# Reading a nanobody interface on an SCP2 sterol-binding domain, one substitution at a time

The target is the SCP2 sterol-binding domain-containing protein from an Actinomycetota bacterium.

Target sequence: MAQFGSQEWVELLKTTVNKDKELPRAGKGFDATIHFVATGAKGGDIHFWTHMKDGAVLEAVSGEDRKCDFTLTGDYALWKEVVAGKQDPLQAIMTKKLLFEGNMQTVMKYIKAVNLVMESVKKVSTSWQ

Starting nanobody, numbered sequentially along the chain: QVQLQESGGGLVQPGGSLRLSCAASGRTFSGFAMGWFRQAPGKGREFVASINSDGSSTDYTDSVKGRFTISRDNAKNTMYLQMNNLKPEDTATYYCARLWGFPGPYTEDFANHWGQGTQVTVSS

Predicted starting complex, target first:
Amino acid sequence: MAQFGSQEWVELLKTTVNKDKELPRAGKGFDATIHFVATGAKGGDIHFWTHMKDGAVLEAVSGEDRKCDFTLTGDYALWKEVVAGKQDPLQAIMTKKLLFEGNMQTVMKYIKAVNLVMESVKKVSTSWQ
Amino acid sequence: QVQLQESGGGLVQPGGSLRLSCAASGRTFSGFAMGWFRQAPGKGREFVASINSDGSSTDYTDSVKGRFTISRDNAKNTMYLQMNNLKPEDTATYYCARLWGFPGPYTEDFANHWGQGTQVTVSS
Repeated sequence: MAQFGSQEWVELLKTTVNKDKELPRAGKGFDATIHFVATGAKGGDIHFWTHMKDGAVLEAVSGEDRKCDFTLTGDYALWKEVVAGKQDPLQAIMTKKLLFEGNMQTVMKYIKAVNLVMESVKKVSTSWQ
Repeated sequence: QVQLQESGGGLVQPGGSLRLSCAASGRTFSGFAMGWFRQAPGKGREFVASINSDGSSTDYTDSVKGRFTISRDNAKNTMYLQMNNLKPEDTATYYCARLWGFPGPYTEDFANHWGQGTQVTVSS
């Protein structure tokens, strides 16, 4: 079990996502960096980013506020619901609970890959503050 | 996991009304978009209506606009389809679904859970 947003956690995320055998096909052609921000956590905001290419996580880095192709910002409580599979992050964007920065057309093109990643995220053994 | 159960189908005359309900078990209803699909005999399953997770945005297939109204009550984990001015071409098995993704005309590919279906028959 690893704390959300820690380096140990992002490594678990990377290994878990990369086990999905449908994701390489669903994510073929995608190559981008994604920055994740959880605000209002105990001890300050949590940052991590990933580099996704062709349905695989190539890099996952905790604690670095990096300029990425996409940014997702939401409060800590929201991220807990998303990781638990209780909240669709795309619906959270629509209802303005999650701030999205980046090319929405790209997200729409790769919606199957997004869904597969979210199924993997639910499998990560996550601890919370 | 969520389980979805439709109710409210039946036999009705043309011009009549029905209200379908979709009850969800579990605590994952309010974080997701929901939708209604229908399947007539010998046809594929087609999109009817969708509603986003907080009910602030809806969408409908053209043939039901102005006649059907989708709504939800997140406190009761229930979605509804009010069907007015029913026509014989509305005859189908109606399915509720929990959806991933953005609103718009959804296809079956966006559904992550399906109900069992309820029959609506519009005939004299």

Every structure and every binding outcome described here is computed; none has been measured in a laboratory.

## T28W

Position 28 is in CDR1 of the binder. In the starting design, T28 rests against K86, a lysine in a target loop. The substitution replaces this small, polar residue with tryptophan, the largest aromatic side chain.

T28W, applied to this binder, is predicted to yield a tighter binder of the target, so it is carried forward as the new parent sequence. W28 itself only grazes K86 in the model, while its neighbor F32 gains a contact with G85. The direct contacts explain little of the gain, though a large aromatic surface beside a lysine is generally a compatible pairing.

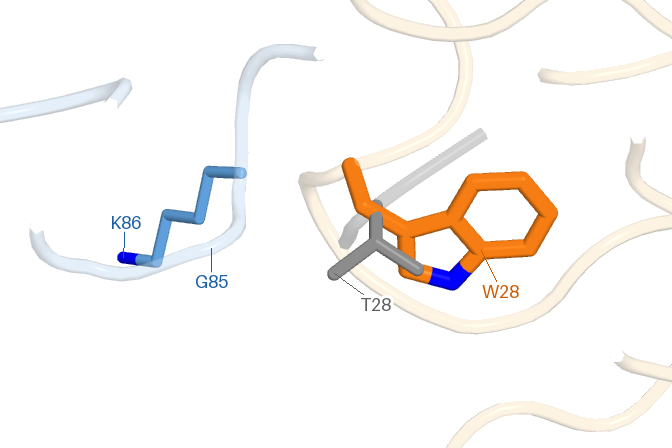
T28W beside target residues G85 and K86, with the old side chain in gray, the new one in orange and the target's residues in blue. Throughout, dashed lines are the polar contacts of just the one model drawn; a bond that most other predictions lack is treated as absent in the text.

## S53G with S57F

Both positions are in CDR2. In the parent sequence, S53 sits against the target's Q91 and hydrogen-bonds to it through both its backbone and its side chain. S57 makes only a slight contact with M94. This design removes the side chain at 53 and places a large aromatic at 57.

Computed against the parent sequence, the pair comes out negative for binding, and the parent is kept. G53 retains only the backbone hydrogen bond, and F57 finds no steady partner on the target. W28 now rests on K86 and W100 reaches I111, but the binder's R98 also comes near K122, and both are positively charged. The lost serine contacts may contribute, though this design cannot separate the two substitutions.

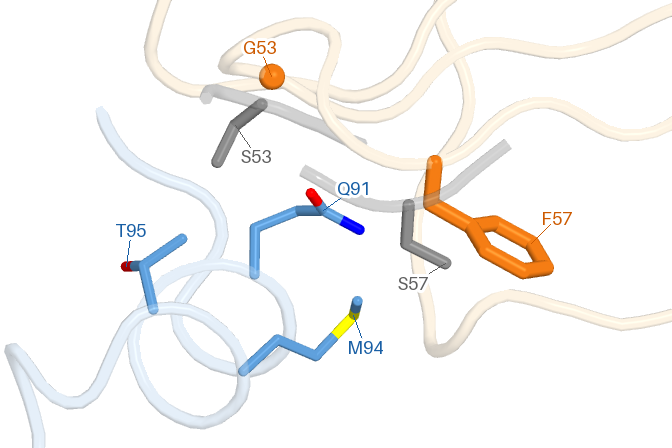
S53G and S57F, shown with target residues Q91, M94 and T95.

## F102Y with F110Y

These two CDR3 phenylalanines face a greasy stretch of target helix. F102 covers L90, M94, M104, M108 and I111, while F110 rests on I111. Each substitution adds one hydroxyl group to the ring.

With F102Y and F110Y, the modelled association of this binder with the target seems to deteriorate, and the parent sequence stands. Y102 keeps M94 and M108 but loses L90, M104 and I111; Y110 still meets I111. A likely reason is that the added polarity suits this oily surface poorly, although the two positions are not tested apart.

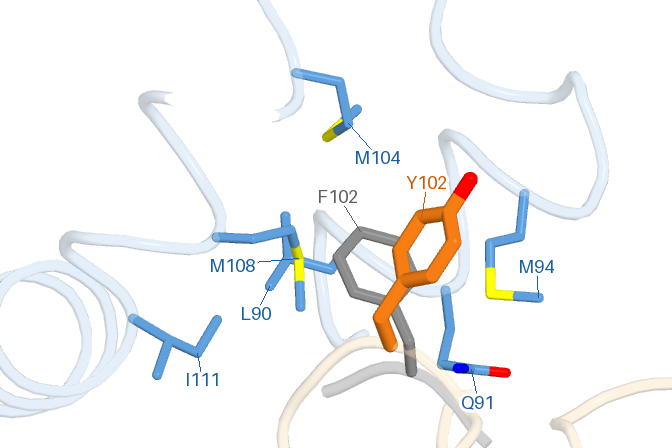
F102Y, shown with target residues L90, Q91, M94, M104, M108 and I111.

## G101L

G101, in CDR3, has no side chain to offer. Its backbone hydrogen-bonds to D88 and Q91 of the target. Leucine adds a bulky, nonpolar side chain at that point.

G101L, applied to this binder, is predicted to yield a far looser binder of the target, and it is not carried forward. The model no longer settles on a reliable placement at the interface, so there are no new contacts to read. The likely problem is size: there may be no room for a leucine where the backbone runs this close to the target.

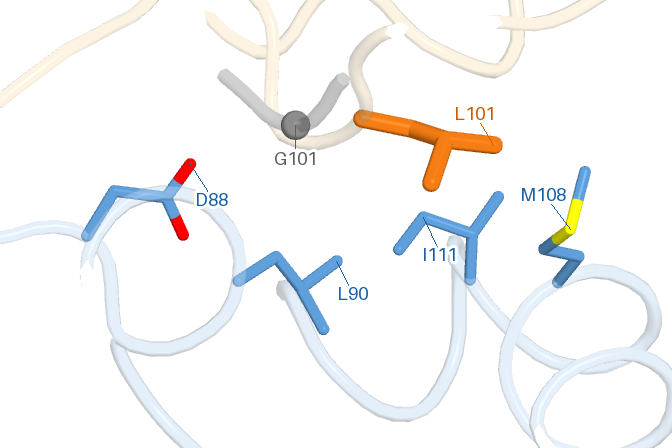
G101L, shown with target residues D88, L90, M108 and I111.

## S53G

Here the glycine at CDR2 position 53 is tested alone. As before, the serine it replaces touches Q91 and hydrogen-bonds to it through both backbone and side chain.

Computed S53G against the parent sequence is negative for binding, so the serine stays. The backbone hydrogen bond to Q91 survives, but the side chain's hydrogen bond and packing are gone, and W100 loses its contact with D88. Losing a small polar group that pairs with a polar glutamine is a plausible cause. The result also shows that S53G is unfavorable in this parent without any help from S57F.

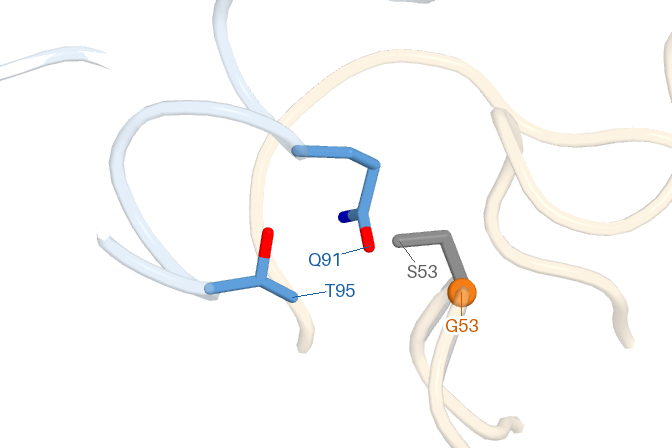
S53G, shown with target residues Q91 and T95.

## G101H with F102L

This design changes two CDR3 neighbors. G101 supplies backbone hydrogen bonds to D88 and Q91, and F102 spreads over L90, M94, M104, M108 and I111. Histidine brings a polar ring to 101, and leucine puts a smaller, non-aromatic side chain at 102.

With G101H and F102L, the predicted association with the target seems to deteriorate badly, and the parent sequence is unchanged. No dependable pose emerges, so neither new residue has contacts to report. Bulk at 101 is a reasonable suspect, given the leucine result there, but the share due to F102L remains unknown.

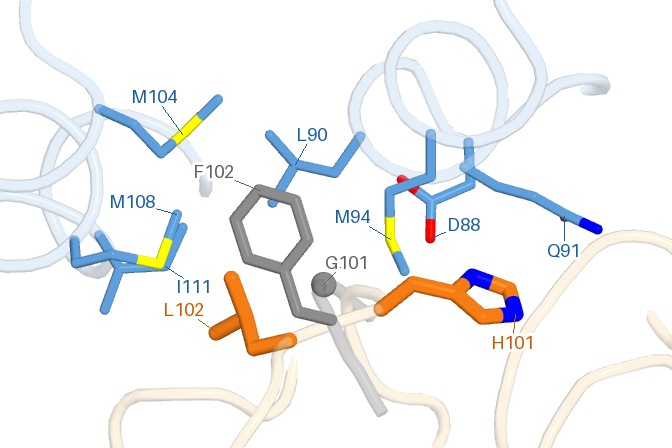
G101H and F102L, shown with target residues D88, L90, Q91, M94, M104, M108 and I111.

## G31L with D54N

G31, in CDR1, hydrogen-bonds through its backbone to Q87 and to the backbone of D88. D54, in CDR2, lies against T95. The design places a bulky leucine at 31 and swaps the negative charge at 54 for a neutral amide.

G31L with D54N is predicted to yield a far looser binder of the target, and neither is kept. The modelled interface cannot be placed with confidence. Leucine's bulk may disturb the close backbone contact at 31, but the two effects are not separated here.

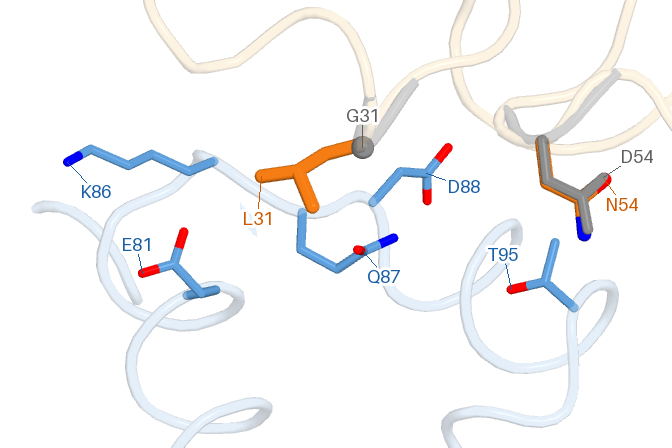
G31L and D54N laid onto the earlier design's pose, shown with target residues E81, K86, Q87, D88 and T95.

## F32H

F32 is the CDR1 aromatic that lies across the target loop G85, K86, Q87 and D88. Histidine keeps a ring, but a smaller and more polar one.

Computed F32H against the parent sequence is strongly negative for binding, and phenylalanine remains. The model gives no trustworthy position for H32 on the target. The likely reason is that the smaller, more polar ring replaces less of the nonpolar surface that phenylalanine lays over this loop.

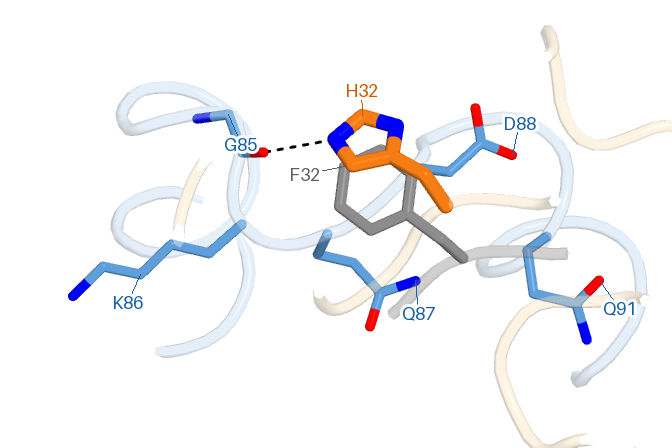
F32H, shown with target residues G85, K86, Q87, D88 and Q91.

## S53N

Position 53 changes again, this time to asparagine, which is polar like serine but larger. The serine's links to Q91 are the ones already described: packing plus backbone and side-chain hydrogen bonds.

With S53N, the modelled association of this binder with the target seems to deteriorate, and the parent sequence carries on. N53 keeps only the backbone hydrogen bond to Q91. Elsewhere D54 loses T95, W100 loses D88, and R98 moves near the like-charged K122. Polarity alone evidently does not replace serine here; the extra size may be what disturbs the fit.

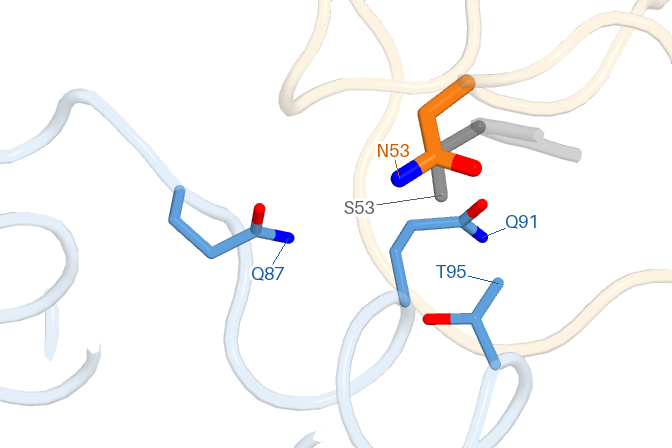
S53N, shown with target residues Q87, Q91 and T95.

## G31S

G31 is now changed by itself, and only to serine, one of the smallest side chains. The glycine's contribution is its backbone hydrogen bonding to Q87 and D88.

G31S, applied to this binder, is predicted to yield a far looser binder of the target, so glycine is retained. Again the model offers no confident arrangement. Since even this small addition is so costly, the likely reading is that position 31 has little space for any side chain.

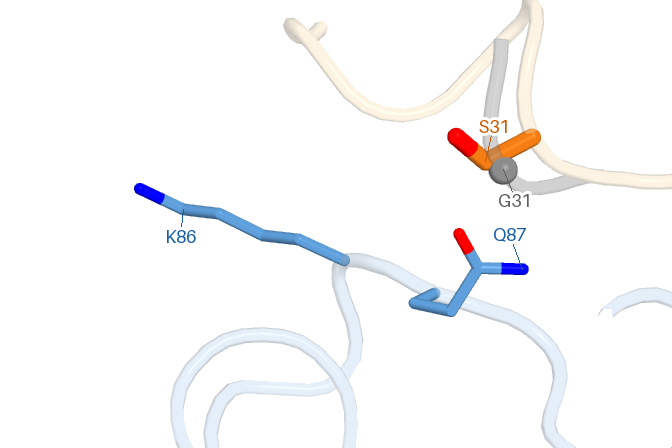
G31S, shown with target residues K86 and Q87.

## F32Y with G101S

Tyrosine at 32 retains the aromatic ring that covers G85 through D88 and adds a hydroxyl. Serine at 101 adds a small polar side chain where glycine's backbone bonds to D88 and Q91.

Computed against the parent sequence, the pair is strongly negative for binding and is set aside. Neither residue has a reliably modelled place on the target. Added size and polarity at either site could be responsible, and this design cannot say which matters more.

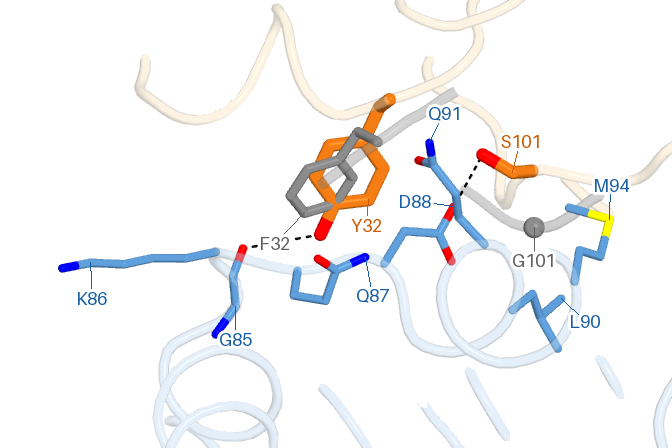
F32Y and G101S, shown with target residues G85, K86, Q87, D88, L90, Q91 and M94.

## F32L with S53G

Leucine at 32 is nonpolar but has no ring to lay over the G85 to D88 loop. Glycine at 53 gives up the serine side chain that meets Q91.

With F32L and S53G, the predicted association with the target seems to deteriorate sharply, and the parent sequence holds its place. No confident pose is available for either residue. S53G alone is predicted to cost less than this, so the loss of the aromatic ring at 32 probably adds to the damage.

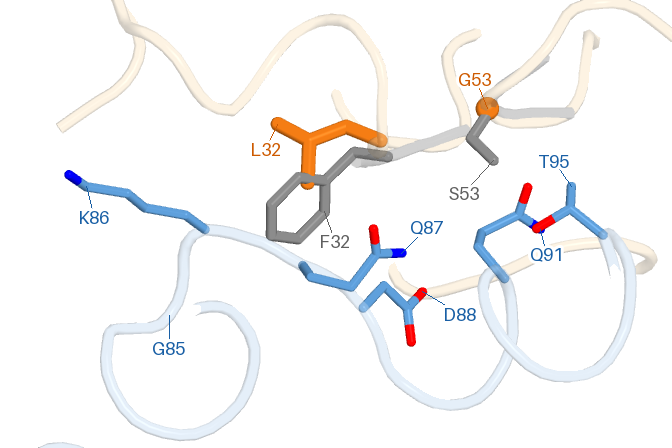
F32L and S53G laid onto the earlier design's pose, shown with target residues G85, K86, Q87, D88, Q91 and T95.

## S53G with F102V

Glycine at 53 appears once more, now alongside valine at 102. S53 still holds Q91 in the parent sequence, and F102 still covers L90, M94, M104, M108 and I111. Valine is nonpolar like phenylalanine, but much smaller.

S53G with F102V is predicted to yield a far tighter binder of the target, and both substitutions enter the new parent sequence. Contacts at the changed sites actually shrink: G53 scarcely meets Q91, and V102 touches only M108. Contacts from D54 to T95 and A33 to Q91 disappear, as does G101's hydrogen bond to Q91. In return, W28 rests on K86, W100 reaches I111 and P103 reaches M104. Valine's smaller size may let these neighbors settle closer, but F102V is never tested alone, so the gain belongs to the pair.

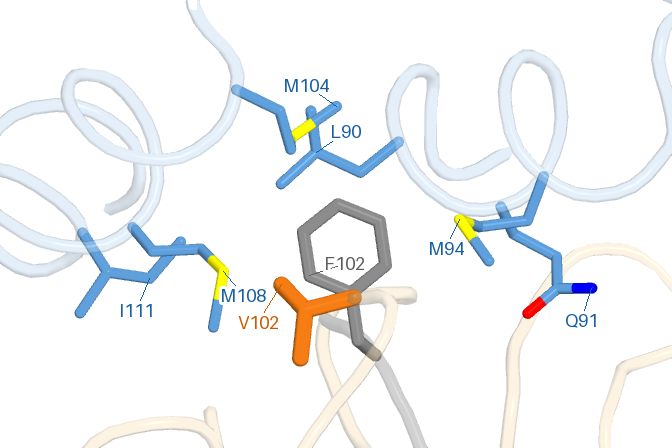
F102V, shown with target residues L90, Q91, M94, M104, M108 and I111.

## F32Q

In the new parent sequence, F32 still covers G85, K86, Q87 and D88. Glutamine replaces its ring with a flexible, polar chain.

Computed F32Q against the parent sequence is strongly negative for binding, and F32 stays. The model finds no dependable pose. The simplest inference is that a polar, non-aromatic side chain cannot stand in for the broad nonpolar ring.

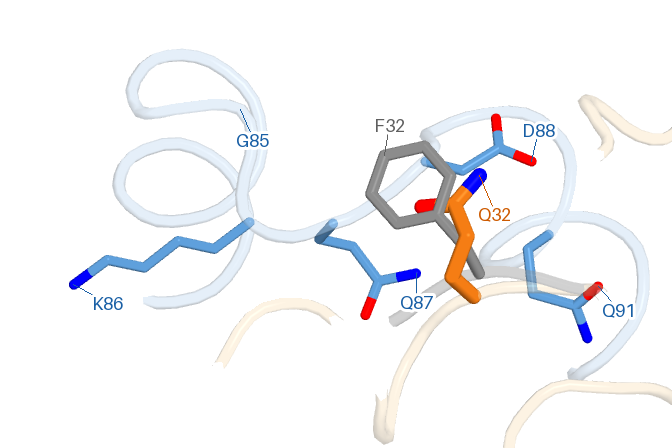
F32Q laid onto the earlier design's pose, shown with target residues G85, K86, Q87, D88 and Q91.

## G53N with W100Y

W100, in CDR3, lies against D88, I111, N115 and M118 and hydrogen-bonds to N115. G53 barely meets Q91. Here tyrosine, a smaller aromatic, takes position 100, and asparagine takes 53.

With G53N and W100Y, the modelled association with the target seems to deteriorate greatly, and neither is adopted. N53 does regain packing and a backbone hydrogen bond at Q91, and R98 forms a salt bridge with E119. Y100, however, loses I111 and the hydrogen bond to N115, while W28, V102 and P103 lose contacts with K86, M108 and M104. Tryptophan's larger surface may be hard to replace, but the two substitutions are not separated.

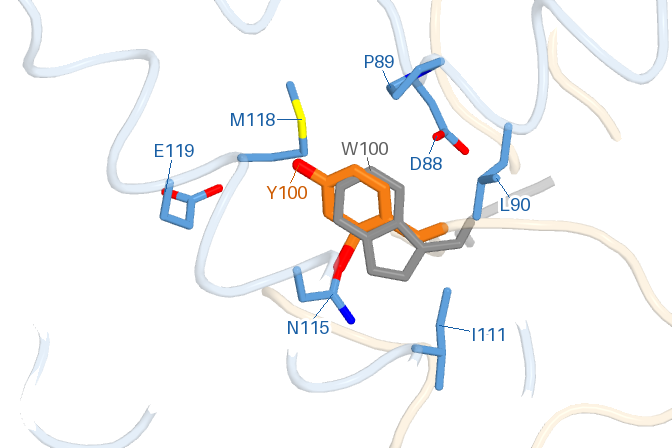
W100Y, shown with target residues D88, P89, L90, I111, N115, M118 and E119.

## G101S with V102Y

In the parent sequence, G101 hydrogen-bonds to D88 through its backbone, and V102 rests on M108. Serine adds a small polar group at 101, and tyrosine restores a large ring at 102, now with a hydroxyl.

G101S with V102Y is predicted to yield a far looser binder of the target, leaving the parent sequence in place. On paper the contacts look richer: S101 keeps its backbone bond to D88, adds a side-chain one, and touches L90 and Q91. Y102 still meets M108, and D109 forms a salt bridge with K112. The losses are P103 from M104 and F110 from M108. These contacts do not account for so large a drop.

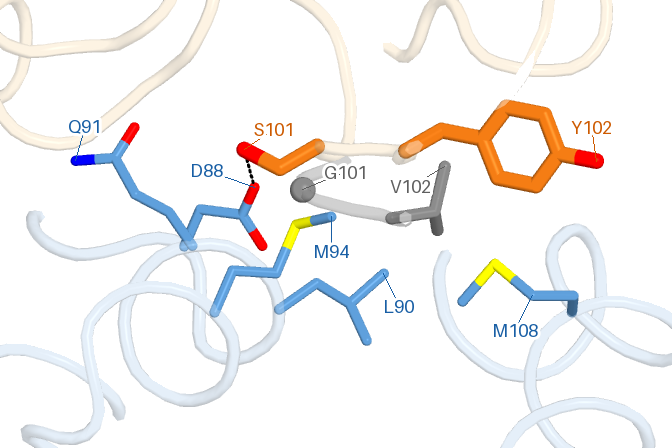
G101S and V102Y, shown with target residues D88, L90, Q91, M94 and M108.

## The overall best design

The best predicted design combines T28W, S53G and F102V, and is modelled as a far stronger binder than the starting nanobody.

Final nanobody sequence: QVQLQESGGGLVQPGGSLRLSCAASGRWFSGFAMGWFRQAPGKGREFVASINGDGSSTDYTDSVKGRFTISRDNAKNTMYLQMNNLKPEDTATYYCARLWGVPGPYTEDFANHWGQGTQVTVSS

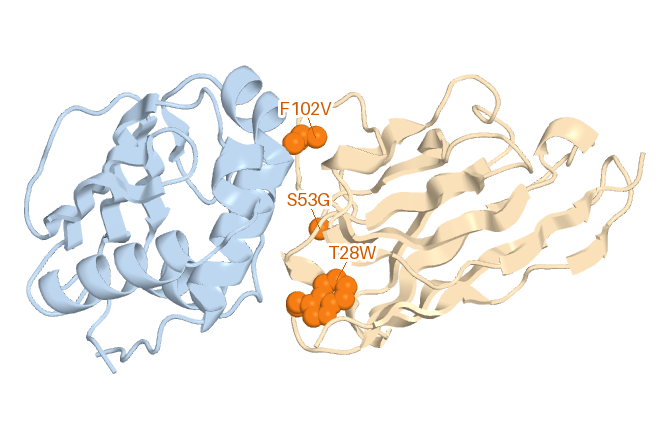
The whole final complex, with the target in pale blue, the binder in pale orange and the side chains that differ from the start as orange spheres.

## What this target wants from a binder

The predictions favor a binder that covers the target's G85 to D88 loop closely and meets the neighboring helices with compact, mostly nonpolar CDR3 residues.

At position 32, they favor phenylalanine. Histidine and glutamine are each predicted to be very costly alone, while leucine and tyrosine fail only in combinations. Position 28 favors tryptophan over threonine near K86.

Positions 31 and 101 favor glycine, whose backbone hydrogen-bonds to the loop. Serine at 31 and leucine at 101 are each heavily penalized alone. Serine at 101 fares badly too, but always with a partner substitution, even when it appears to gain contacts.

At position 102, a small nonpolar valine is favored, at least together with G53. Tyrosine does poorly there in both of its pairings. Position 53 depends on context: serine is preferred over glycine while F102 is present, yet glycine belongs to the best design with V102. Keeping W100 and F110 is the cautious choice, since their replacements were tested only in pairs.

What to avoid, then, is bulk at the two glycines and loss of the ring at 32. Nor should contacts simply be counted: the best design makes fewer at its changed CDR2 and CDR3 sites, and some richer-looking interfaces are predicted to bind far worse.